# Stepwise mutation of a nanobody against a Lauvirus lau218 protein

The target is a putative phage protein from Lauvirus lau218, possibly a single domain of it.

Target sequence: MTKTILKSNVVSFLENQKNNFTLNFFKKNGERRSIFANFNTPYLSIGSLANPHIIVNSIIDDGIRSVNVNTIDTFSIGNTAYRVI

Starting nanobody, numbered sequentially along the chain: QVQLQESGGGLVQPGGSLRLSCAASGSIFSINIMGWYRQTPGNQRELVATILSLGSTKYADSLKGRFTISRENAENTVYLQMNSLKPEDTAIYYCKYEEITDEPKPPVYWGQGTQVTVSS

In silico complex, binder last:
Amino acid sequence: MTKTILKSNVVSFLENQKNNFTLNFFKKNGERRSIFANFNTPYLSIGSLANPHIIVNSIIDDGIRSVNVNTIDTFSIGNTAYRVI
Amino acid sequence: QVQLQESGGGLVQPGGSLRLSCAASGSIFSINIMGWYRQTPGNQRELVATILSLGSTKYADSLKGRFTISRENAENTVYLQMNSLKPEDTAIYYCKYEEITDEPKPPVYWGQGTQVTVSS
């Protein structure tokens, strides 16, 4: 179950999720990271249109984290994987 | 590096009020959490209140309603308004600054603490 999603739609799609999701992205230092997270936080996405960030509750880190949306290459929700194009 | 400077502590009578300040300086990341923790001798630091740079707050359940956290983002300064103070509020109050990053363990900075004493 793999779908594609436009980069421009990622934030709105994830913000509407009530479930946990896995994000696969690149950190600022260039290393790839995977986190298991959700939007159970009072914080919405922030950042500029050119370099948007989202704030998520990271279950594996037991805390909130900021992710640059432009670095997300895949994510998954339940049994459905998404490739960002 | 981030430096934290607390102020506003002191001696106050029961039922009184104090306002603590913590100013952060240095290489401030725009997405951060600042807050206050307190510690009595022989005990671990306990949460008092936190505030995200976007304004959302969290309080220890037992202190909600008496203490109010706020921040001035232009100066990277957080404030703790403490009302209706009780002798059990006597402690060293520490400011904490934490960046919200993409790392597993982002750096954490603590102030040196400011003493609050509630006594007649």

Nothing here is measured: all structures and effects on binding are a model's predictions.

## Step 1

Four CDR3 mutations are combined: I to K at position 100, T to H at 101, D to Y at 102 and P to T at 104. Binder I100 lies against target I64, R65 and S66, and T101 and D102 form backbone hydrogen bonds with S66. D102 also contacts target F25, K27, K28 and R33, while P104 meets target R33 and R65.

This binder is predicted to bind far more weakly than the starting design, which remains the incumbent (the best design so far). No reliable pose emerges, and no single mutation can be blamed.

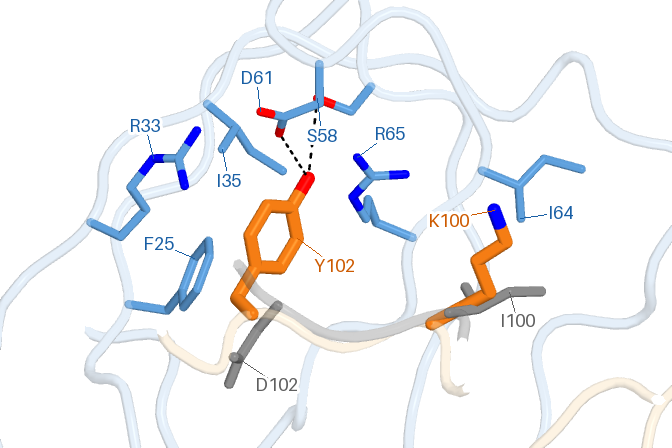
D to Y at 102 and I to K at 100, with old side chains gray, new ones orange, and target residues including F25, R33, I64 and R65 blue. These views use one predicted model apiece and draw its polar contacts as dashes; the discussion ignores those that don't recur across predictions.

## Step 2

The mutation is T to K at position 101, whose backbone pairs with that of target S66.

For this binder, the change is predicted to hinder binding severely, and it is dropped. The model finds no dependable placement. A long, positive side chain may be unwelcome near target K28 and R65.

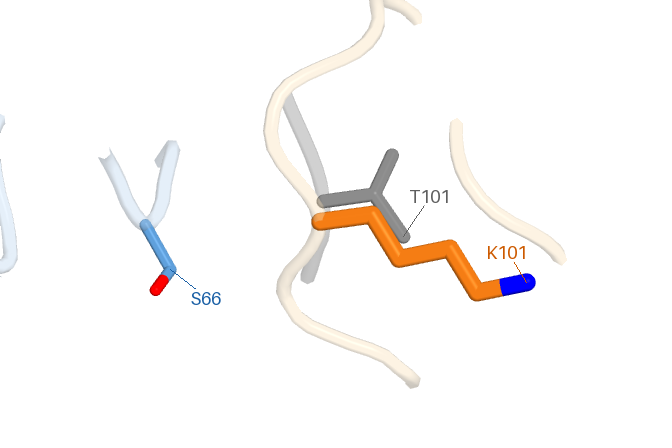
T to K at 101, with target S66.

## Step 3

The mutations are I to L at position 33, L to F at 54, E to D at 99 and D to E at 102. Binder I33 and E99 lack steady target contacts, L54 touches target I46, and D102 engages target F25, K27, K28, R33 and S66.

Predicted affinity is improved, and all four mutations enter the incumbent. Target Y43 gains packing from binder L33 and a hydrogen bond from T50, while binder I31 now reaches target H53 and S66. F54 and E102 keep their predecessors' contacts, and D99 makes no steady one. Fuller enclosure of the Y43 ring may explain the gain, although no mutation is isolated.

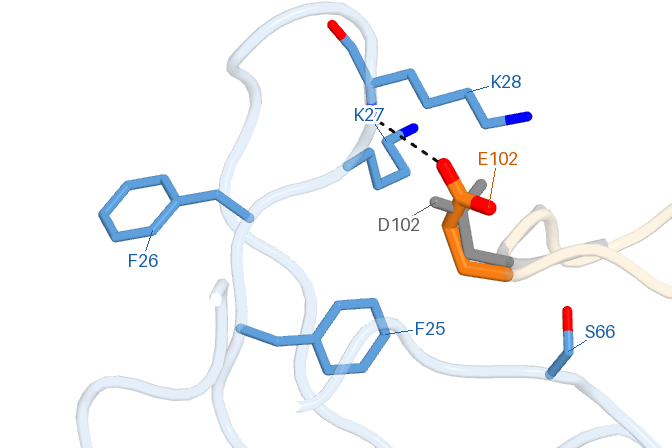
D to E at 102, with target F25, K27, K28 and S66.

## Step 4

The mutation is F to A at position 29, a CDR1 residue that only grazes target K28.

The variant's interface is predicted to bind far worse, so F29 stays. A29 makes no persistent target contact. So slight a lost contact hardly explains the effect; the ring may help shape CDR1.

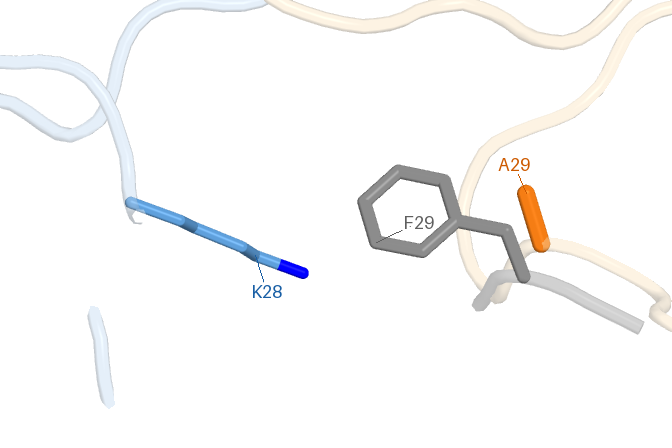
F to A at 29, with target K28.

## Step 5

This step combines L to I at position 33, S to K at 56, E to Q at 103 and P to R at 104. Binder L33 and S56 flank target Y43, E103 forms a salt bridge with target K27, and P104 rests on target R33. The backbones of the last two bond to target R65.

This binder is expected to bind much more weakly than the incumbent and is discarded. Its pose is unresolved. Removing an acid and adding two bases plausibly disfavors this lysine- and arginine-rich site.

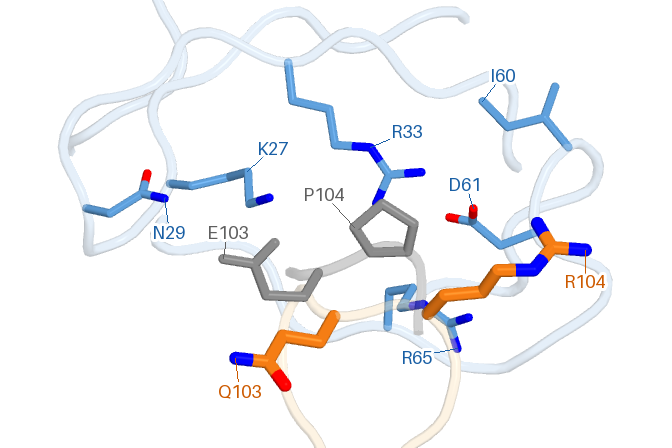
E to Q at 103 and P to R at 104, with target K27, R33, D61 and R65.

## Step 6

The mutations are F to S at position 29, I to M at 31, T to S at 101 and E to D at 102. Binder F29 brushes target K28, I31 touches target H53 and S66, and T101 and E102 pair with the S66 backbone. E102 also contacts target F25, K27, K28 and R33.

Together they greatly hinder modelled binding, and none is kept. M31 preserves its packing, but S29 has no steady contact, and S101 and D102 lose their positions' hydrogen bonds. Binder I100 now pairs with the S66 backbone and leaves target R65, while S56 leaves target Y43. CDR3 may have slipped along the target strand.

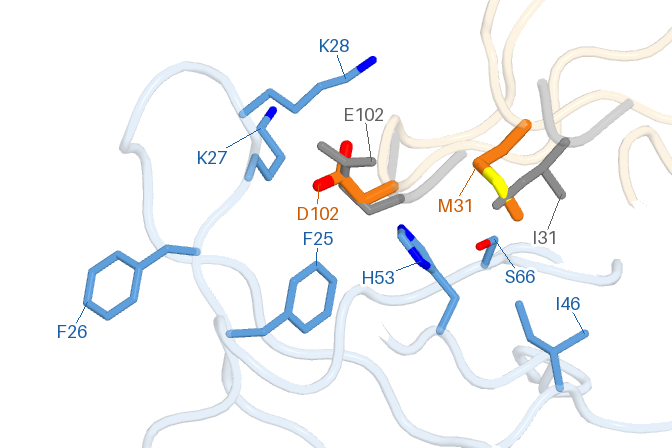
E to D at 102 and I to M at 31, with target F25, K27, H53 and S66.

## Step 7

The mutation is L to G at position 52, where CDR2 leans on target Y43.

Predicted affinity is heavily compromised, and L52 is retained. No trustworthy pose results. Glycine probably deprives the tyrosine of a nonpolar partner and may loosen the loop.

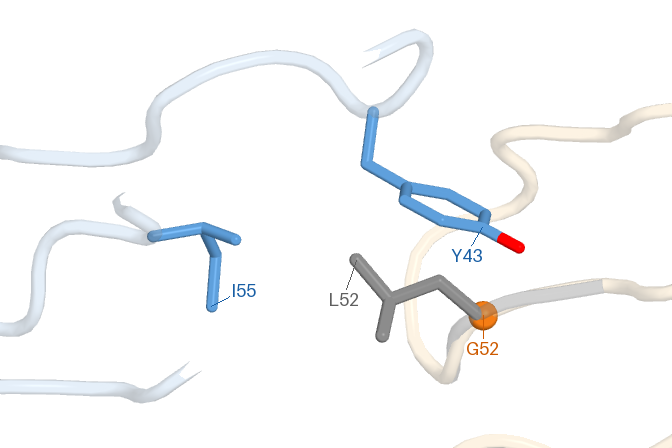
L to G at 52, overlaid on the earlier design's pose, with target Y43 and I55.

## Step 8

The mutation is P to N at position 104. The proline lies against target R33, with its backbone hydrogen-bonded to target R65.

For this variant, the modelled interface binds worse, so P104 stays. N104 keeps both contacts and adds a hydrogen bond to target K27, so contacts do not explain the decline. Proline's rigidity may be worth more than an extra polar bond.

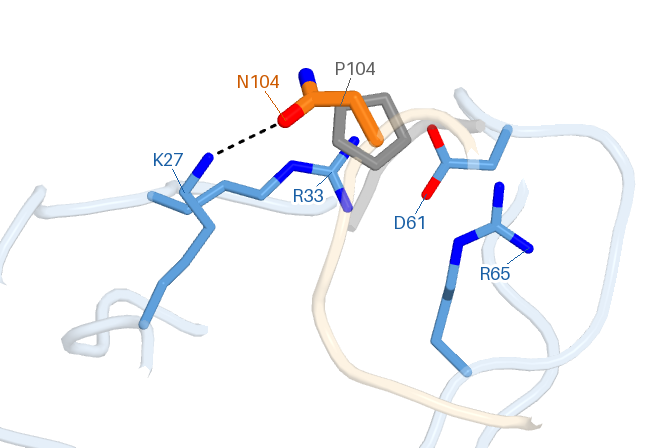
P to N at 104, with target K27, R33 and R65.

## Step 9

The mutations are F to S at position 29, L to A at 33, D to P at 99 and E to D at 102. Binder F29 skims target K28, L33 meets target Y43, D99 has no steady partner, and E102 contacts target F25, K27, K28, R33 and S66.

This binder is computed to bind far more weakly than the incumbent and is set aside. It cannot be placed reliably. Lost nonpolar bulk and a proline-constrained CDR3 backbone could both contribute.

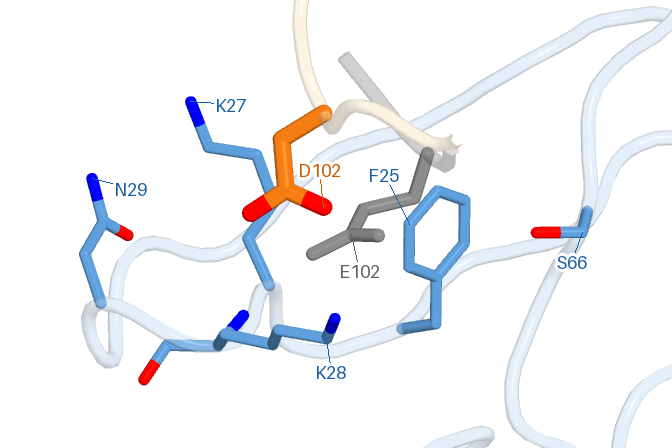
E to D at 102, overlaid on the earlier design's pose, with target F25, K27, K28 and S66.

## Step 10

The mutation is P to Y at position 104, which contacts target R33 and R65.

The substitution is predicted to hinder binding sharply and is rejected. Y104 still touches R33 but loses the backbone bond to R65. As with asparagine, proline's constraint is gone, and the bulky ring may further displace the loop.

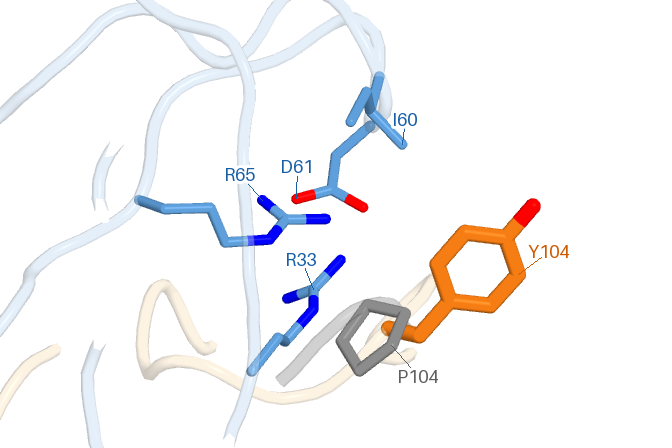
P to Y at 104, with target R33, D61 and R65.

## Step 11

The mutation is F to Y at position 29, in marginal contact with target K28.

Predicted affinity is improved, and this variant becomes the incumbent. Y29 forms a hydrogen bond with K28. Tyrosine likely preserves the ring's structural role while its hydroxyl supplies a polar contact.

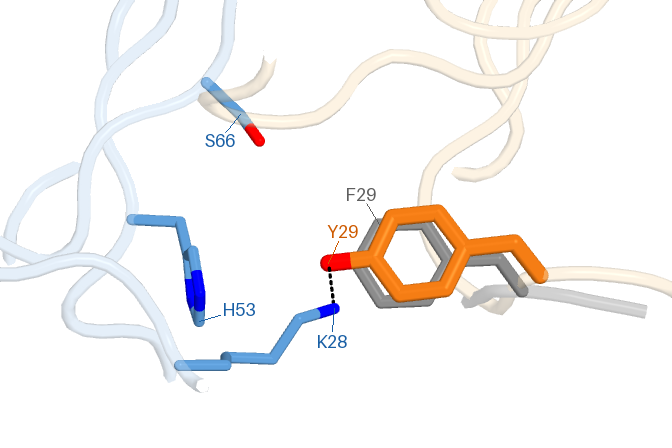
F to Y at 29, with target K28, H53 and S66.

## Step 12

This step combines I to T at position 31, F to L at 54, K to L at 58 and T to L at 101. Binder I31 touches target H53 and S66, K58 lies against target P42 and Y43, and T101 pairs with the S66 backbone. F54 has no steady contact in this incumbent.

The variant's interface is expected to bind far worse, and the incumbent stands. No convincing pose is found. Disturbing both the S66 and Y43 regions may be responsible, but the contributions cannot be separated.

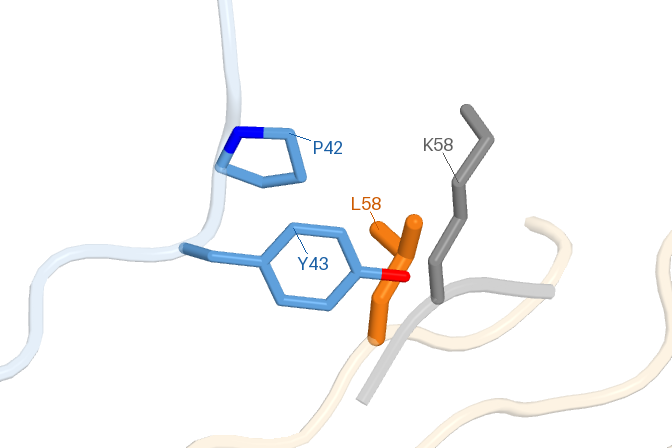
K to L at 58, with target P42 and Y43.

## Step 13

The mutations are L to I at position 33, F to L at 54, T to D at 101 and E to D at 102. Binder L33 touches target Y43, F54 lacks a steady partner, and T101 and E102 bond to target S66. E102 also engages target F25, K27, K28 and R33.

This binder is predicted to bind much more weakly than the incumbent and is not kept. I33 still meets Y43, L54 touches target I46, and D101 forms a salt bridge with K28. However, positions 101 and 102 lose their S66 bonds, D102 and Y29 lose hydrogen bonds to K28, and binder S56 and K58 release target L44 and Y43, respectively. The salt bridge apparently cannot offset these losses.

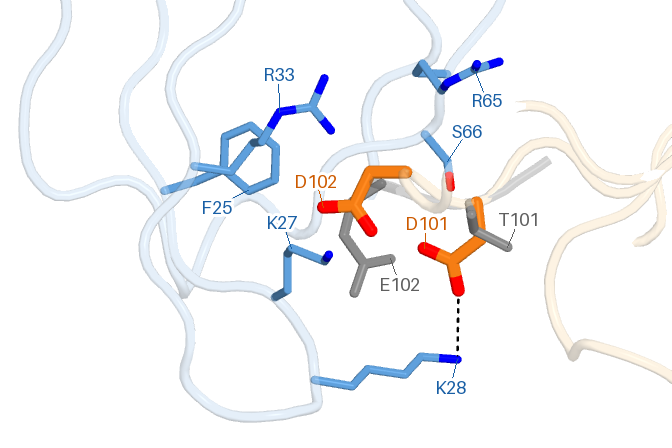
E to D at 102 and T to D at 101, with target K27, K28, R33 and S66.

## Step 14

The mutation is Y to K at position 29, which hydrogen-bonds to target K28.

For this binder, lysine greatly hinders predicted binding, so Y29 stays. K29 finds no stable partner, although binder F54 regains target I46. Loss of the ring, as with alanine, is a likely cause, perhaps compounded by repulsion from K28.

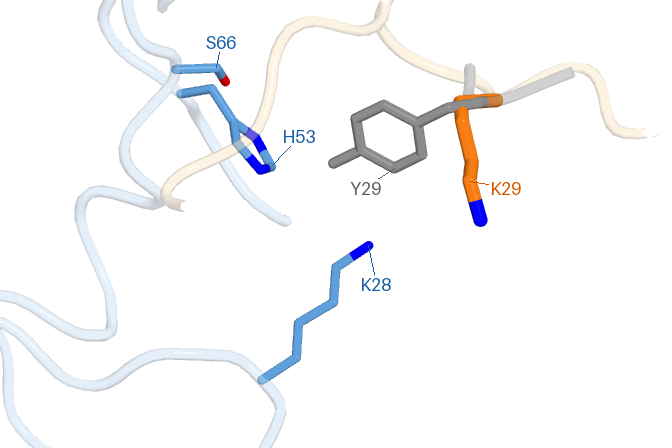
Y to K at 29, with target K28, H53 and S66.

## Step 15

The mutation is E to K at position 98, a CDR3 residue in faint contact with target R65.

Computed affinity is severely compromised, and E98 is retained. K98 makes no steady contact, Y29 and E102 lose their bonds to target K28, and E102 loses its bond to target R33. Binder F54 gains packing with target I46 and I55, and E102 a backbone bond to R65. Charge reversal beside that arginine probably shifts the interface.

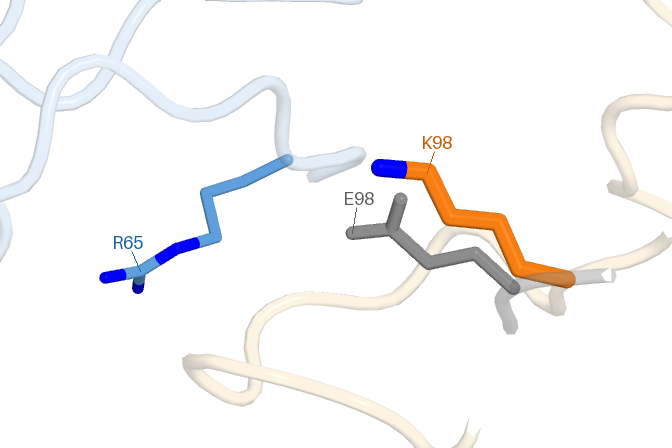
E to K at 98, with target R65.

## Step 16

The mutation is L to S at position 52, which sits against target Y43.

For this variant, the interface is predicted to bind far worse, and L52 stays. S52 scarcely reaches Y43. Together with the glycine result, this suggests a need for nonpolar bulk.

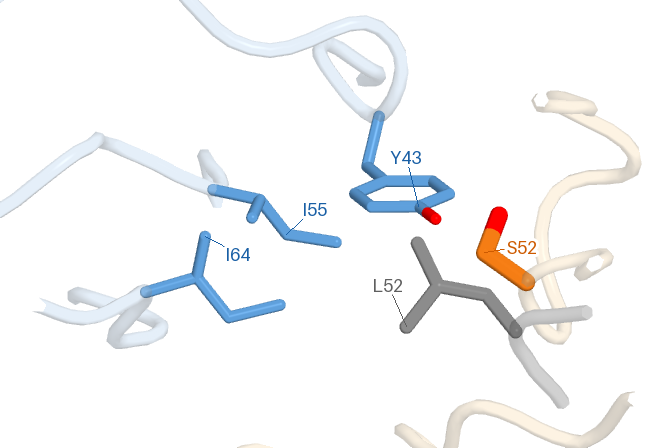
L to S at 52, with target Y43, I55 and I64.

## Best design and target preferences

The best design is that of step 11, which adds Y29 to the L33, F54, D99 and E102 of step 3. It is predicted to bind far better than the start, with moderate confidence in the modelled interface.

Final sequence: QVQLQESGGGLVQPGGSLRLSCAASGSIYSINLMGWYRQTPGNQRELVATILSFGSTKYADSLKGRFTISRENAENTVYLQMNSLKPEDTAIYYCKYEDITEEPKPPVYWGQGTQVTVSS

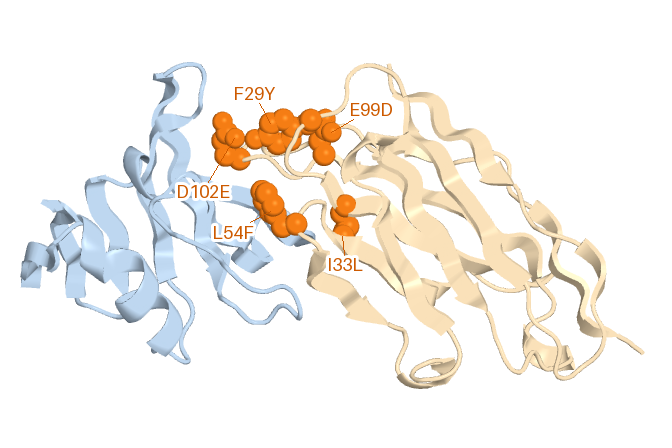
The final complex, with the target pale blue, the binder pale orange and side chains that differ from the start as orange spheres.

The predictions favor an acidic CDR3 laid along the target strand from I64 to S66. Binder I100 supplies nonpolar packing, T101 and E102 pair with the S66 backbone, and E103 forms a salt bridge with target K27. Binder P104 and P106 rest on target R33 and R65, respectively. Single mutations support glutamate at 98, threonine at 101 and proline at 104, whereas glutamate at 102 is never tested alone.

They also favor surrounding target Y43 with binder L33, T50, L52, S56 and K58, with the clearest evidence for a large nonpolar residue at 52. In CDR1, I31 covers target H53 and S66, and position 29 prefers an aromatic ring able to hydrogen-bond to target K28.

The predictions disfavor lysine at binder positions 29, 98 and 101, small residues at 29 and 52, and new polar contacts gained at the expense of backbone pairing or the proline at 104.